Mutating a minibinder against a Desulfovibrio TonB family protein

The target, a TonB family protein from an unclassified Desulfovibrio (possibly just one domain of it): GVPGGVVGGVVGGSTDVPATARNMALSKIVNAVERYKNYPKQARRIGAEGLAMLLVSVDAQGRVTVSSLQKSSGQASLDSATRELGEKLAGLDTGVRGAAFSVCVPVEYKLK

The starting design, a 72-residue minibinder: DDEEDRRRFRFRFGNRPFDVEVDIFLRFIVVNFAGTEFVGPYKEEEFDEERILREVLLLMRFIFDFFESQLQ

A model of the two together, with the target as the first chain:
Amino acid sequence: GVPGGVVGGVVGGSTDVPATARNMALSKIVNAVERYKNYPKQARRIGAEGLAMLLVSVDAQGRVTVSSLQKSSGQASLDSATRELGEKLAGLDTGVRGAAFSVCVPVEYKLK
Amino acid sequence: DDEEDRRRFRFRFGNRPFDVEVDIFLRFIVVNFAGTEFVGPYKEEEFDEERILREVLLLMRFIFDFFESQLQ
């Protein structure tokens, strides 16, 4: 267990420390998603578009541990690409230490 | 320049207010709604109100669909 109990509040008048570190982690996660996203050639050829939701989990050491497809895009090929994206995120170092957390990341596949 | 890199906006969905934060240096937009954070990329070098509104509406569709799927 963690000595000192659970901290669930915002420091009065200022939230700089937790917000700043979390924002840097969010930036790294979202930018990695954009870099690793791959629009499948098959899907692009037939004009398939969609919007999937990836749940990204980060451990207390600041590393992405699991990323899972939380909501289907409605297209199997885009869902497969999104799962592969999630696999590429595993081990990403967000640089934030402390509590484990998760965020939802929309992954949009749109032509043009 | 530090304060020009980040802006916070307050939006409403029905009777529920929620906050949106855009950071052009860190390149993200985040919506915190009902205790869940939804984060997306923001690639413009300045605060583009039309682009920000579009991203918020996109994220709100996800929030809508997400909560509907949980109630099923």
């Amino acid at each position: 267990g963690v000595p000192g109990g659970v901290v669930g509040g915002v420091v009065g008048g200022s939230t700089d420390v937790p917000a700043t570190a979390r924002n840097m982690a969010l930036s790294k996660i979202v930018n990695a998603v954009e870099r690793y996203k791959n629009y499948p050639k098959q899907a692009r050829r037939i004009g398939a578009e969609g919007l999937a939701m990836l749940l990204v989990s980060v451990d207390a050491q600041g590393r992405v541990t699991v990323s899972s497809l939380q909501k289907s895009s409605g297209q199997a090929s885009l869902d497969s690409a999104t799962r592969e994206l999630g696999e590429k995120l595993a081990g990403l170092d967000t640089g934030v230490r402390g509590a484990a957390f998760s965020v939802c990341v929309p992954v949009e596949y749109k032509l043009k | 320049d530090d304060e020009e890199d980040r802006r916070r906006f307050r939006f409403r969905f029905g009777n529920r207010p929620f906050d949106v934060e855009v950071d052009i240096f860190l390149r993200f937009i985040v919506v915190n709604f009902a205790g869940t954070e939804f984060v997306g990329p923001y690639k413009e070098e300045e605060f583009d109100e039309e682009r920000i509104l579009r991203e918020v509406l996109l994220l709100m569709r996800f929030i809508f669909d997400f909560f509907e799927s949980q109630l099923q």

The target's site had a helical side, including R22, N23, L26, S27, V30 and E34, and a sheet side, including L51, M53 and the strand from V103 to E108. The binder's fourth strand paired with target C104, while its helix lay over the sheet. All structures and binding effects here were model predictions, and experiments might show something different.

1. The mutations were V to W at position 39, P to K at 41, F to W at 62 and D to Q at 65. Binder V39 had touched target L26, V30 and V103, and P41 target V30 and E34. Binder F62 had covered target L51, A52, M53 and P106, and D65 had met target K71. With these changes, the predicted complex seemed more loosely bound. The variant could not be placed reliably, perhaps because the tryptophans crowded the interface, and the start remained the working design.

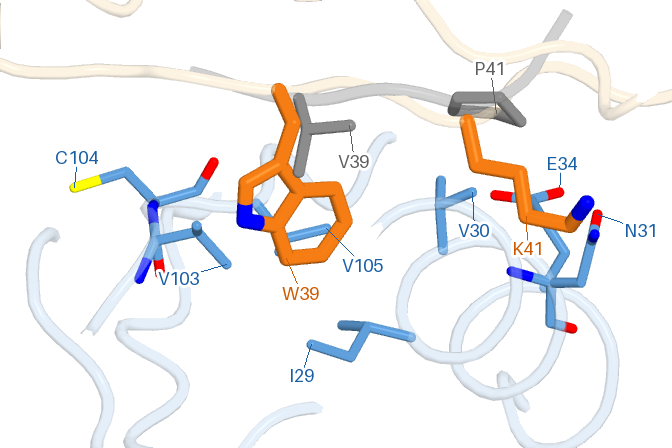
V to W at 39 and P to K at 41, overlaid on the earlier pose near target V30, E34 and V103, with old side chains gray, new ones orange and target residues blue. The close-ups each come from a single predicted structure, whose polar contacts are dashed; the text follows the consensus of the predictions, so the two can differ.

2. This round changed V to L at position 30, which touched target L26, and F to I at 62, over the target's sheet. Predicted recognition of the target improved greatly, and this became the working design. The pose shifted, with binder L30 still on target L26 and I62 keeping target L51, M53 and P106 but not A52. A longer side chain at 30 and a trimmer one at 62 may have seated the binder better, though neither was tested alone.

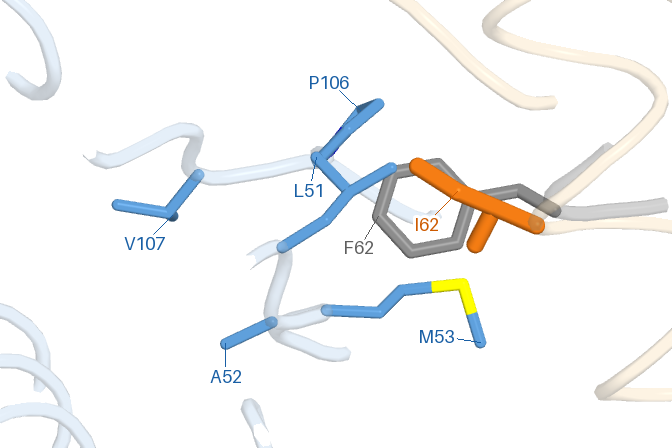
F to I at 62, with target L51, A52, M53 and P106.

3. Next came E to Y at position 21, V to P at 39, P to E at 41 and L to Y at 58. Binder E21 had grazed target N23, V39 and P41 had rested on target V30, and L58 had brushed target L51 and E108. The variant sharply reduced predicted binding and gave no dependable pose. Proline was a natural suspect, since it lacks the backbone NH used in strand pairing, and V39 had paired with target C104.

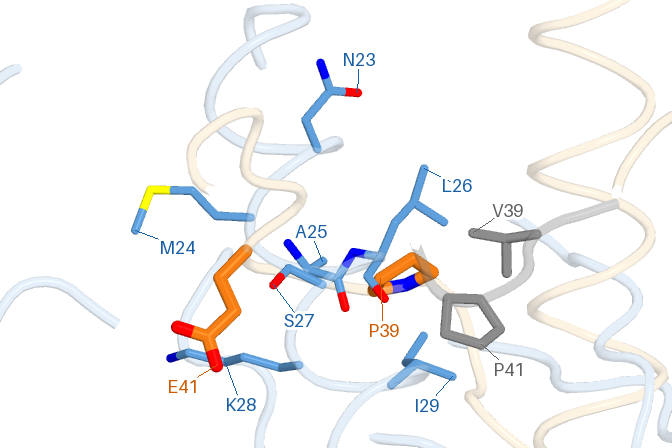
V to P at 39 and P to E at 41, overlaid on the earlier pose near target N23, L26 and S27.

4. The mutations were V to Q at position 39, K to A at 43 and F to L at 66. Binder V39 had touched target V30 and V103, K43 had a salt bridge to target E34, and F66 lay on target M53. The modelled complex seemed much more loosely bound, and its arrangement was uncertain. A polar glutamine between two target valines may have been costly, though the other changes could have contributed.

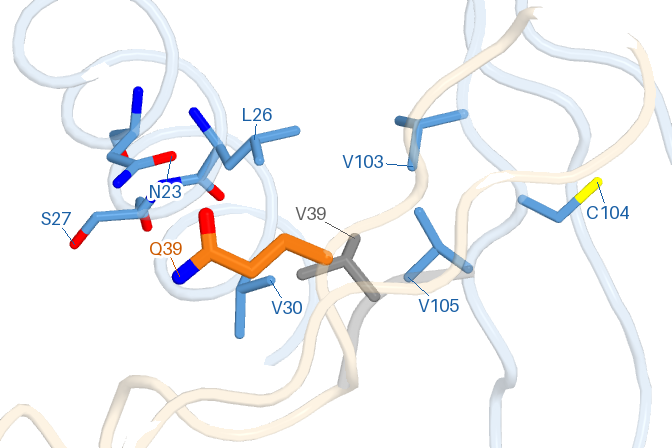
V to Q at 39, overlaid on the earlier pose near target V30, V103 and C104.

5. This round tried F to W at position 25, F to A at 28 and I to V at 62. Binder F25 had no lasting contact, F28 leaned on target N23 and S27, and I62 on target L51, M53 and P106. Predicted recognition deteriorated badly, leaving no trustworthy pose. Shrinking two contacting side chains probably left gaps against both the helix and the sheet.

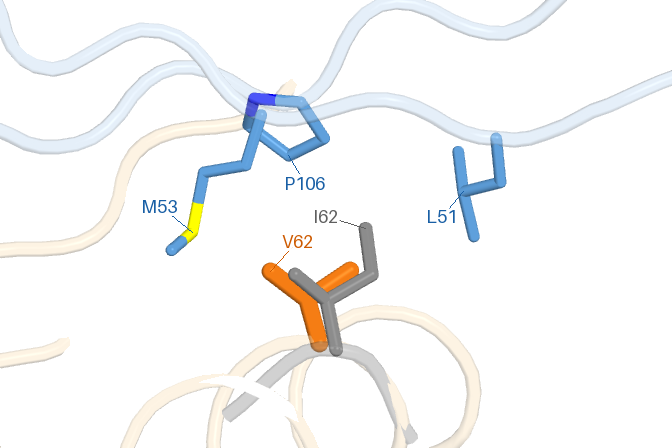
I to V at 62, overlaid on the earlier pose with target L51, M53 and P106.

6. Here the changes were R to V at position 6, P to N at 41 and K to N at 43. Binder R6 had skimmed target T20 and N23, P41 had touched target V30, and K43 had paired with target E34. The variant reduced computed binding and was dropped. In a shifted pose, binder N41 kept target V30 and hydrogen-bonded to E34, while V6 and N43 made no stable contact. The new bond apparently did not make up for what was lost.

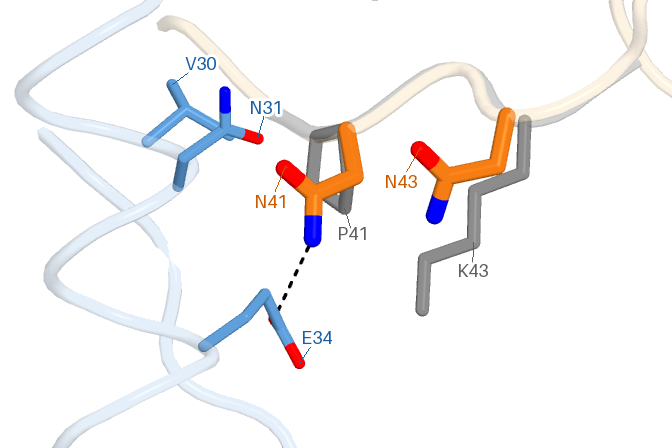
P to N at 41 and K to N at 43, with target V30, N31 and E34.

7. The mutations were L to F at position 26, K to R at 43 and F to M at 66. Binder L26 had lain against target N23, M24 and S27, K43 against target E34, and F66 against target M53. The predicted complex seemed about as tightly bound, so the working design stayed. As the pose moved, binder F26 added target T20 and M66 added target K71, but R43 only grazed target N31 and E34. Binder D65 also formed a salt bridge with target K71, so gains and losses may have cancelled.

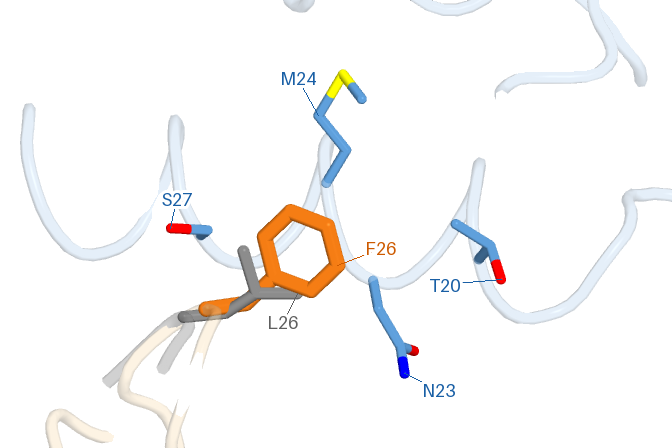
L to F at 26, with target T20, N23, M24 and S27.

8. Next were F to L at position 25, V to Y at 39, L to A at 59 and I to L at 62. Binder F25 had no regular partner, V39 sat on target V30 and V103, and L59 and I62 both touched target P106. Recognition was predicted to deteriorate severely, and no convincing pose emerged. Tyrosine may have been too bulky beside the strand pairing, and alanine too short to cover P106.

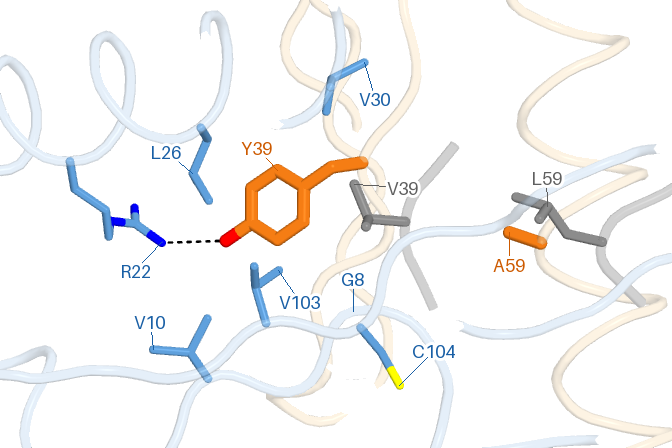
V to Y at 39 and L to A at 59, with target L26, V30, V103 and C104.

9. This round changed F to Y at position 9 and L to R at 57, neither of which was in steady contact with the target. The variant did essentially nothing to predicted binding and was not kept. The new side chains also stayed clear of the target, which probably explained the indifference.

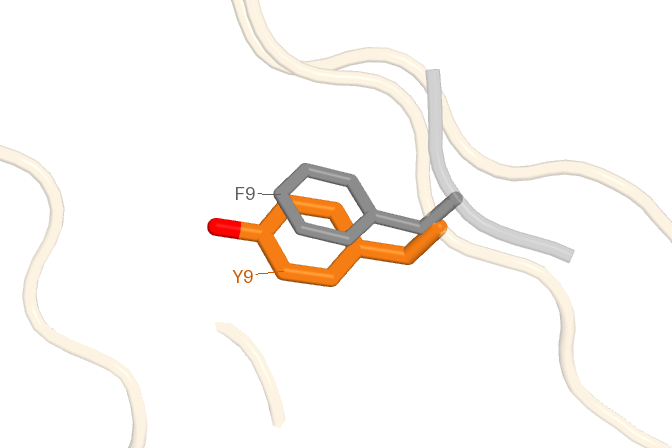
F to Y at 9, with no target residue close enough to draw.

10. The mutations were L to V at position 26, E to S at 37, V to L at 39 and I to L at 62. Binder L26 had touched target N23, M24 and S27, E37 had a salt bridge to target R22, V39 met target V30 and V103, and I62 lay on the sheet. The modelled complex seemed far more loosely bound, with no reliable placement. Serine could not keep the salt bridge, and leucine suits a strand less well than valine, so the paired edge may have suffered twice.

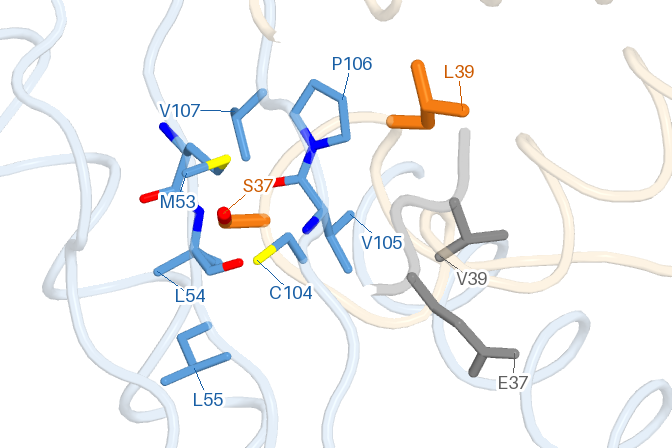
V to L at 39 and E to S at 37, overlaid on the earlier pose near target M53, C104 and P106.

11. This round combined F to Y at position 9, R to I at 12, L to R at 57 and L to R at 58. Of the old residues, only binder L58 had reached the target, brushing L51 and E108. Predicted recognition improved, and all four mutations entered the working design. Binder R58 formed a salt bridge with target E108. The pose shifted, giving binder D23 a hydrogen bond to target N23 while loosening the binder helix's contacts with target M53, K71 and P106. Since the changes at 9 and 57 had been neutral in round 9, the new charge pair was the likeliest cause, although I12 could have helped indirectly.

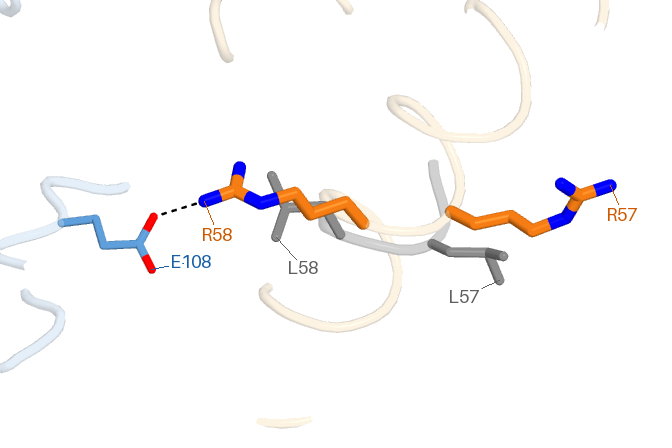
L to R at 58 and 57, with target E108 and the old binder overlaid on the new pose.

12. Then came E to V at position 21, F to I at 28 and F to M at 38. Binder E21 had hydrogen-bonded to target N23, F28 had touched target N23, L26 and S27, and F38 target M53 and C104. The effect on computed binding was essentially nil, and the working design stood. Binder V21 lost its bond and I28 lost target L26, while M38 added target P106. Sizeable hydrophobic substitutes seemed adequate at 28 and 38, and the bond from 21 looked dispensable in this combination.

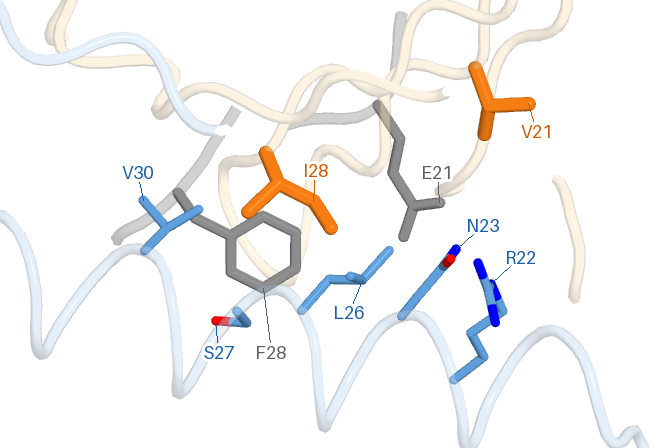
F to I at 28 and E to V at 21, with target N23, L26 and S27.

13. The mutations were L to F at position 30, T to V at 36, R to K at 58 and F to Y at 67. Binder L30 had touched target L26, T36 had grazed target C104, R58 had paired with target E108, and F67 had no steady partner. The predicted complex seemed more loosely bound, so the variant was discarded. Those contacts survived, and binder K58 added target L51, but the pose moved and binder D23 lost its bond to target N23. The larger ring at 30 may have nudged the binder, though the contacts gave no clear explanation.

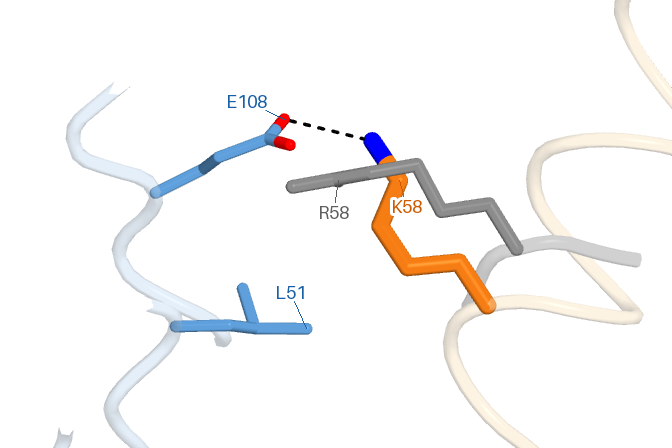
R to K at 58, with target L51 and E108 and the old binder overlaid on the new pose.

14. This round tried D to E at position 2, E to R at 4 and G to T at 40. Only binder G40 had met the target, lightly, at V30. Recognition was predicted to improve, and the working design took all three. Binder T40 brushed target V30 and P106, and F66 gained target Q70, while binder L26 lost its backbone bond to target S27 and I62 left target P106. Threonine favors strands more than glycine does and may have steadied the paired edge, but these small contact changes did not establish a cause.

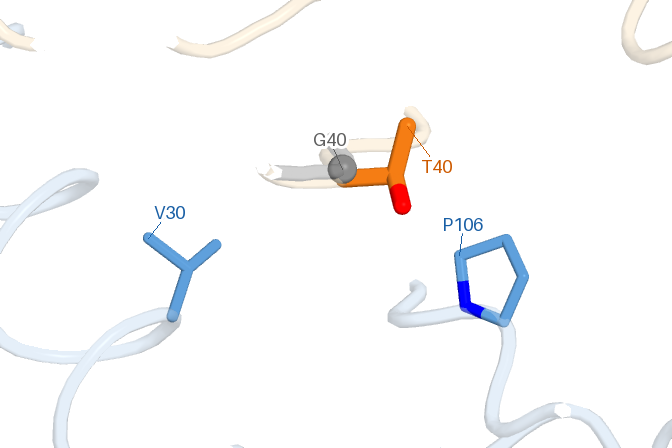
G to T at 40, with target V30 and P106.

15. Next were E to D at position 3, R to K at 6, L to A at 30 and N to A at 32. Binder R6 had touched target A19 and L30 target L26, while the others had no lasting contact. The variant greatly reduced predicted binding, and its pose was unresolved. Stripping the leucine from a hydrophobic contact seemed the most plausible cause.

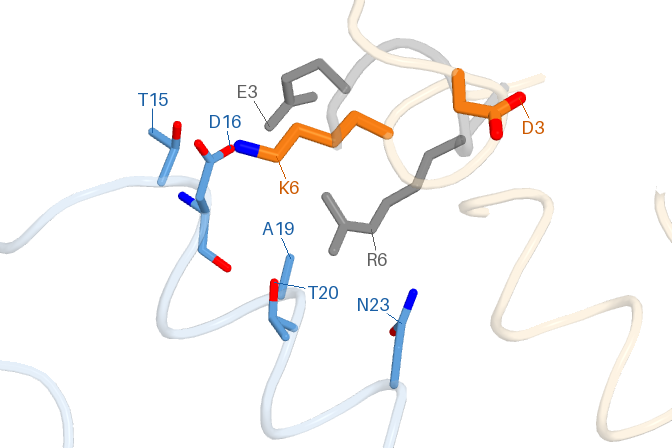
R to K at 6 and E to D at 3, overlaid on the earlier pose near target D16, A19 and T20.

16. The mutations were E to L at position 21, which hydrogen-bonded to target N23, and E to V at 68, which had no steady target contact. The modelled complex seemed far more loosely bound and lacked a dependable pose. Valine at 21 had given up the same bond without apparent harm in round 12, so its loss alone was a poor explanation.

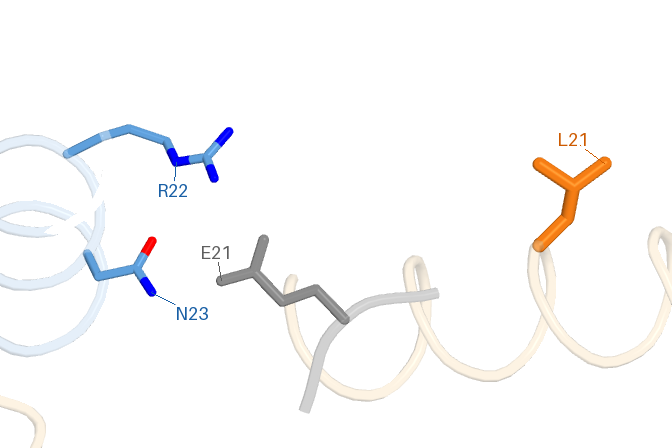
E to L at 21, overlaid on the earlier pose with target R22 and N23.

17. This round joined E to L at position 21 with F to L at 11 and L to F at 53. Of these binder residues, only E21 had a steady target partner, N23. Predicted recognition deteriorated sharply, again without a credible pose. Sharing this result with round 16 cast suspicion on leucine at 21, though the other mutations might have disturbed the binder's own fold.

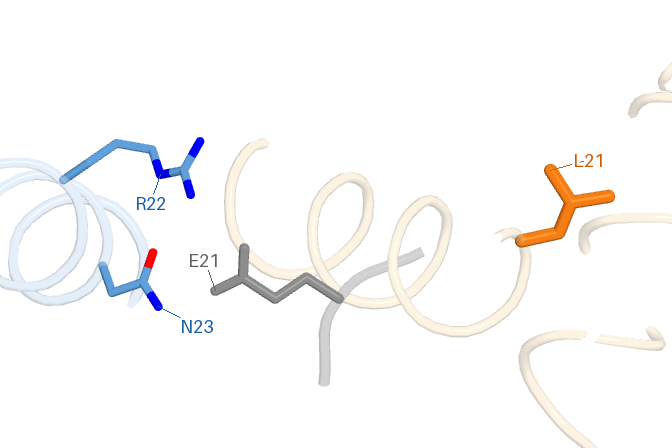
E to L at 21, overlaid on the earlier pose beside target R22 and N23.

The best design was the one from round 14, which also carried the mutations of rounds 2 and 11. It was predicted to bind far better than the start, with a confidently modelled interface.

Its sequence: DEERDRRRYRFIFGNRPFDVEVDIFLRFILVNFAGTEFVTPYKEEEFDEERILREVRRLMRIIFDFFESQLQ

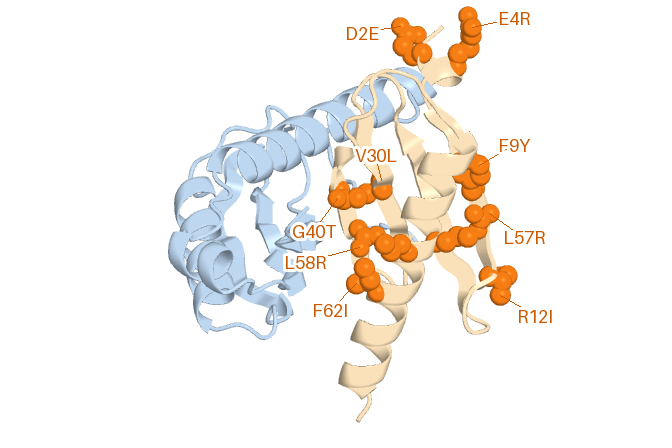
The whole final complex, with the target pale blue, the binder pale orange and side chains that differ from the start as orange spheres.

The predictions favored a binder strand paired with target C104 through positions 37 and 39, with glutamate at 37 facing target R22, a large hydrophobic residue at 38 on target M53, and valine at 39 against target V30 and V103. Proline at 41 and threonine at 40 completed that edge. Along the target's helix, they favored substantial hydrophobic side chains at binder 26 and 28, leucine at 30, and hydrogen-bonding groups at 21 and 23 near target N23. Over the sheet, they favored isoleucine at binder 62 on target L51, phenylalanine or methionine at 66 on target M53, and arginine at 58 opposite target E108.

The changes to avoid were any tested replacement of binder V39, alanine at 28 or 30, and leucine at 21. Each appeared only in variants predicted to bind worse, but always alongside other mutations, so these cautions remained inferences.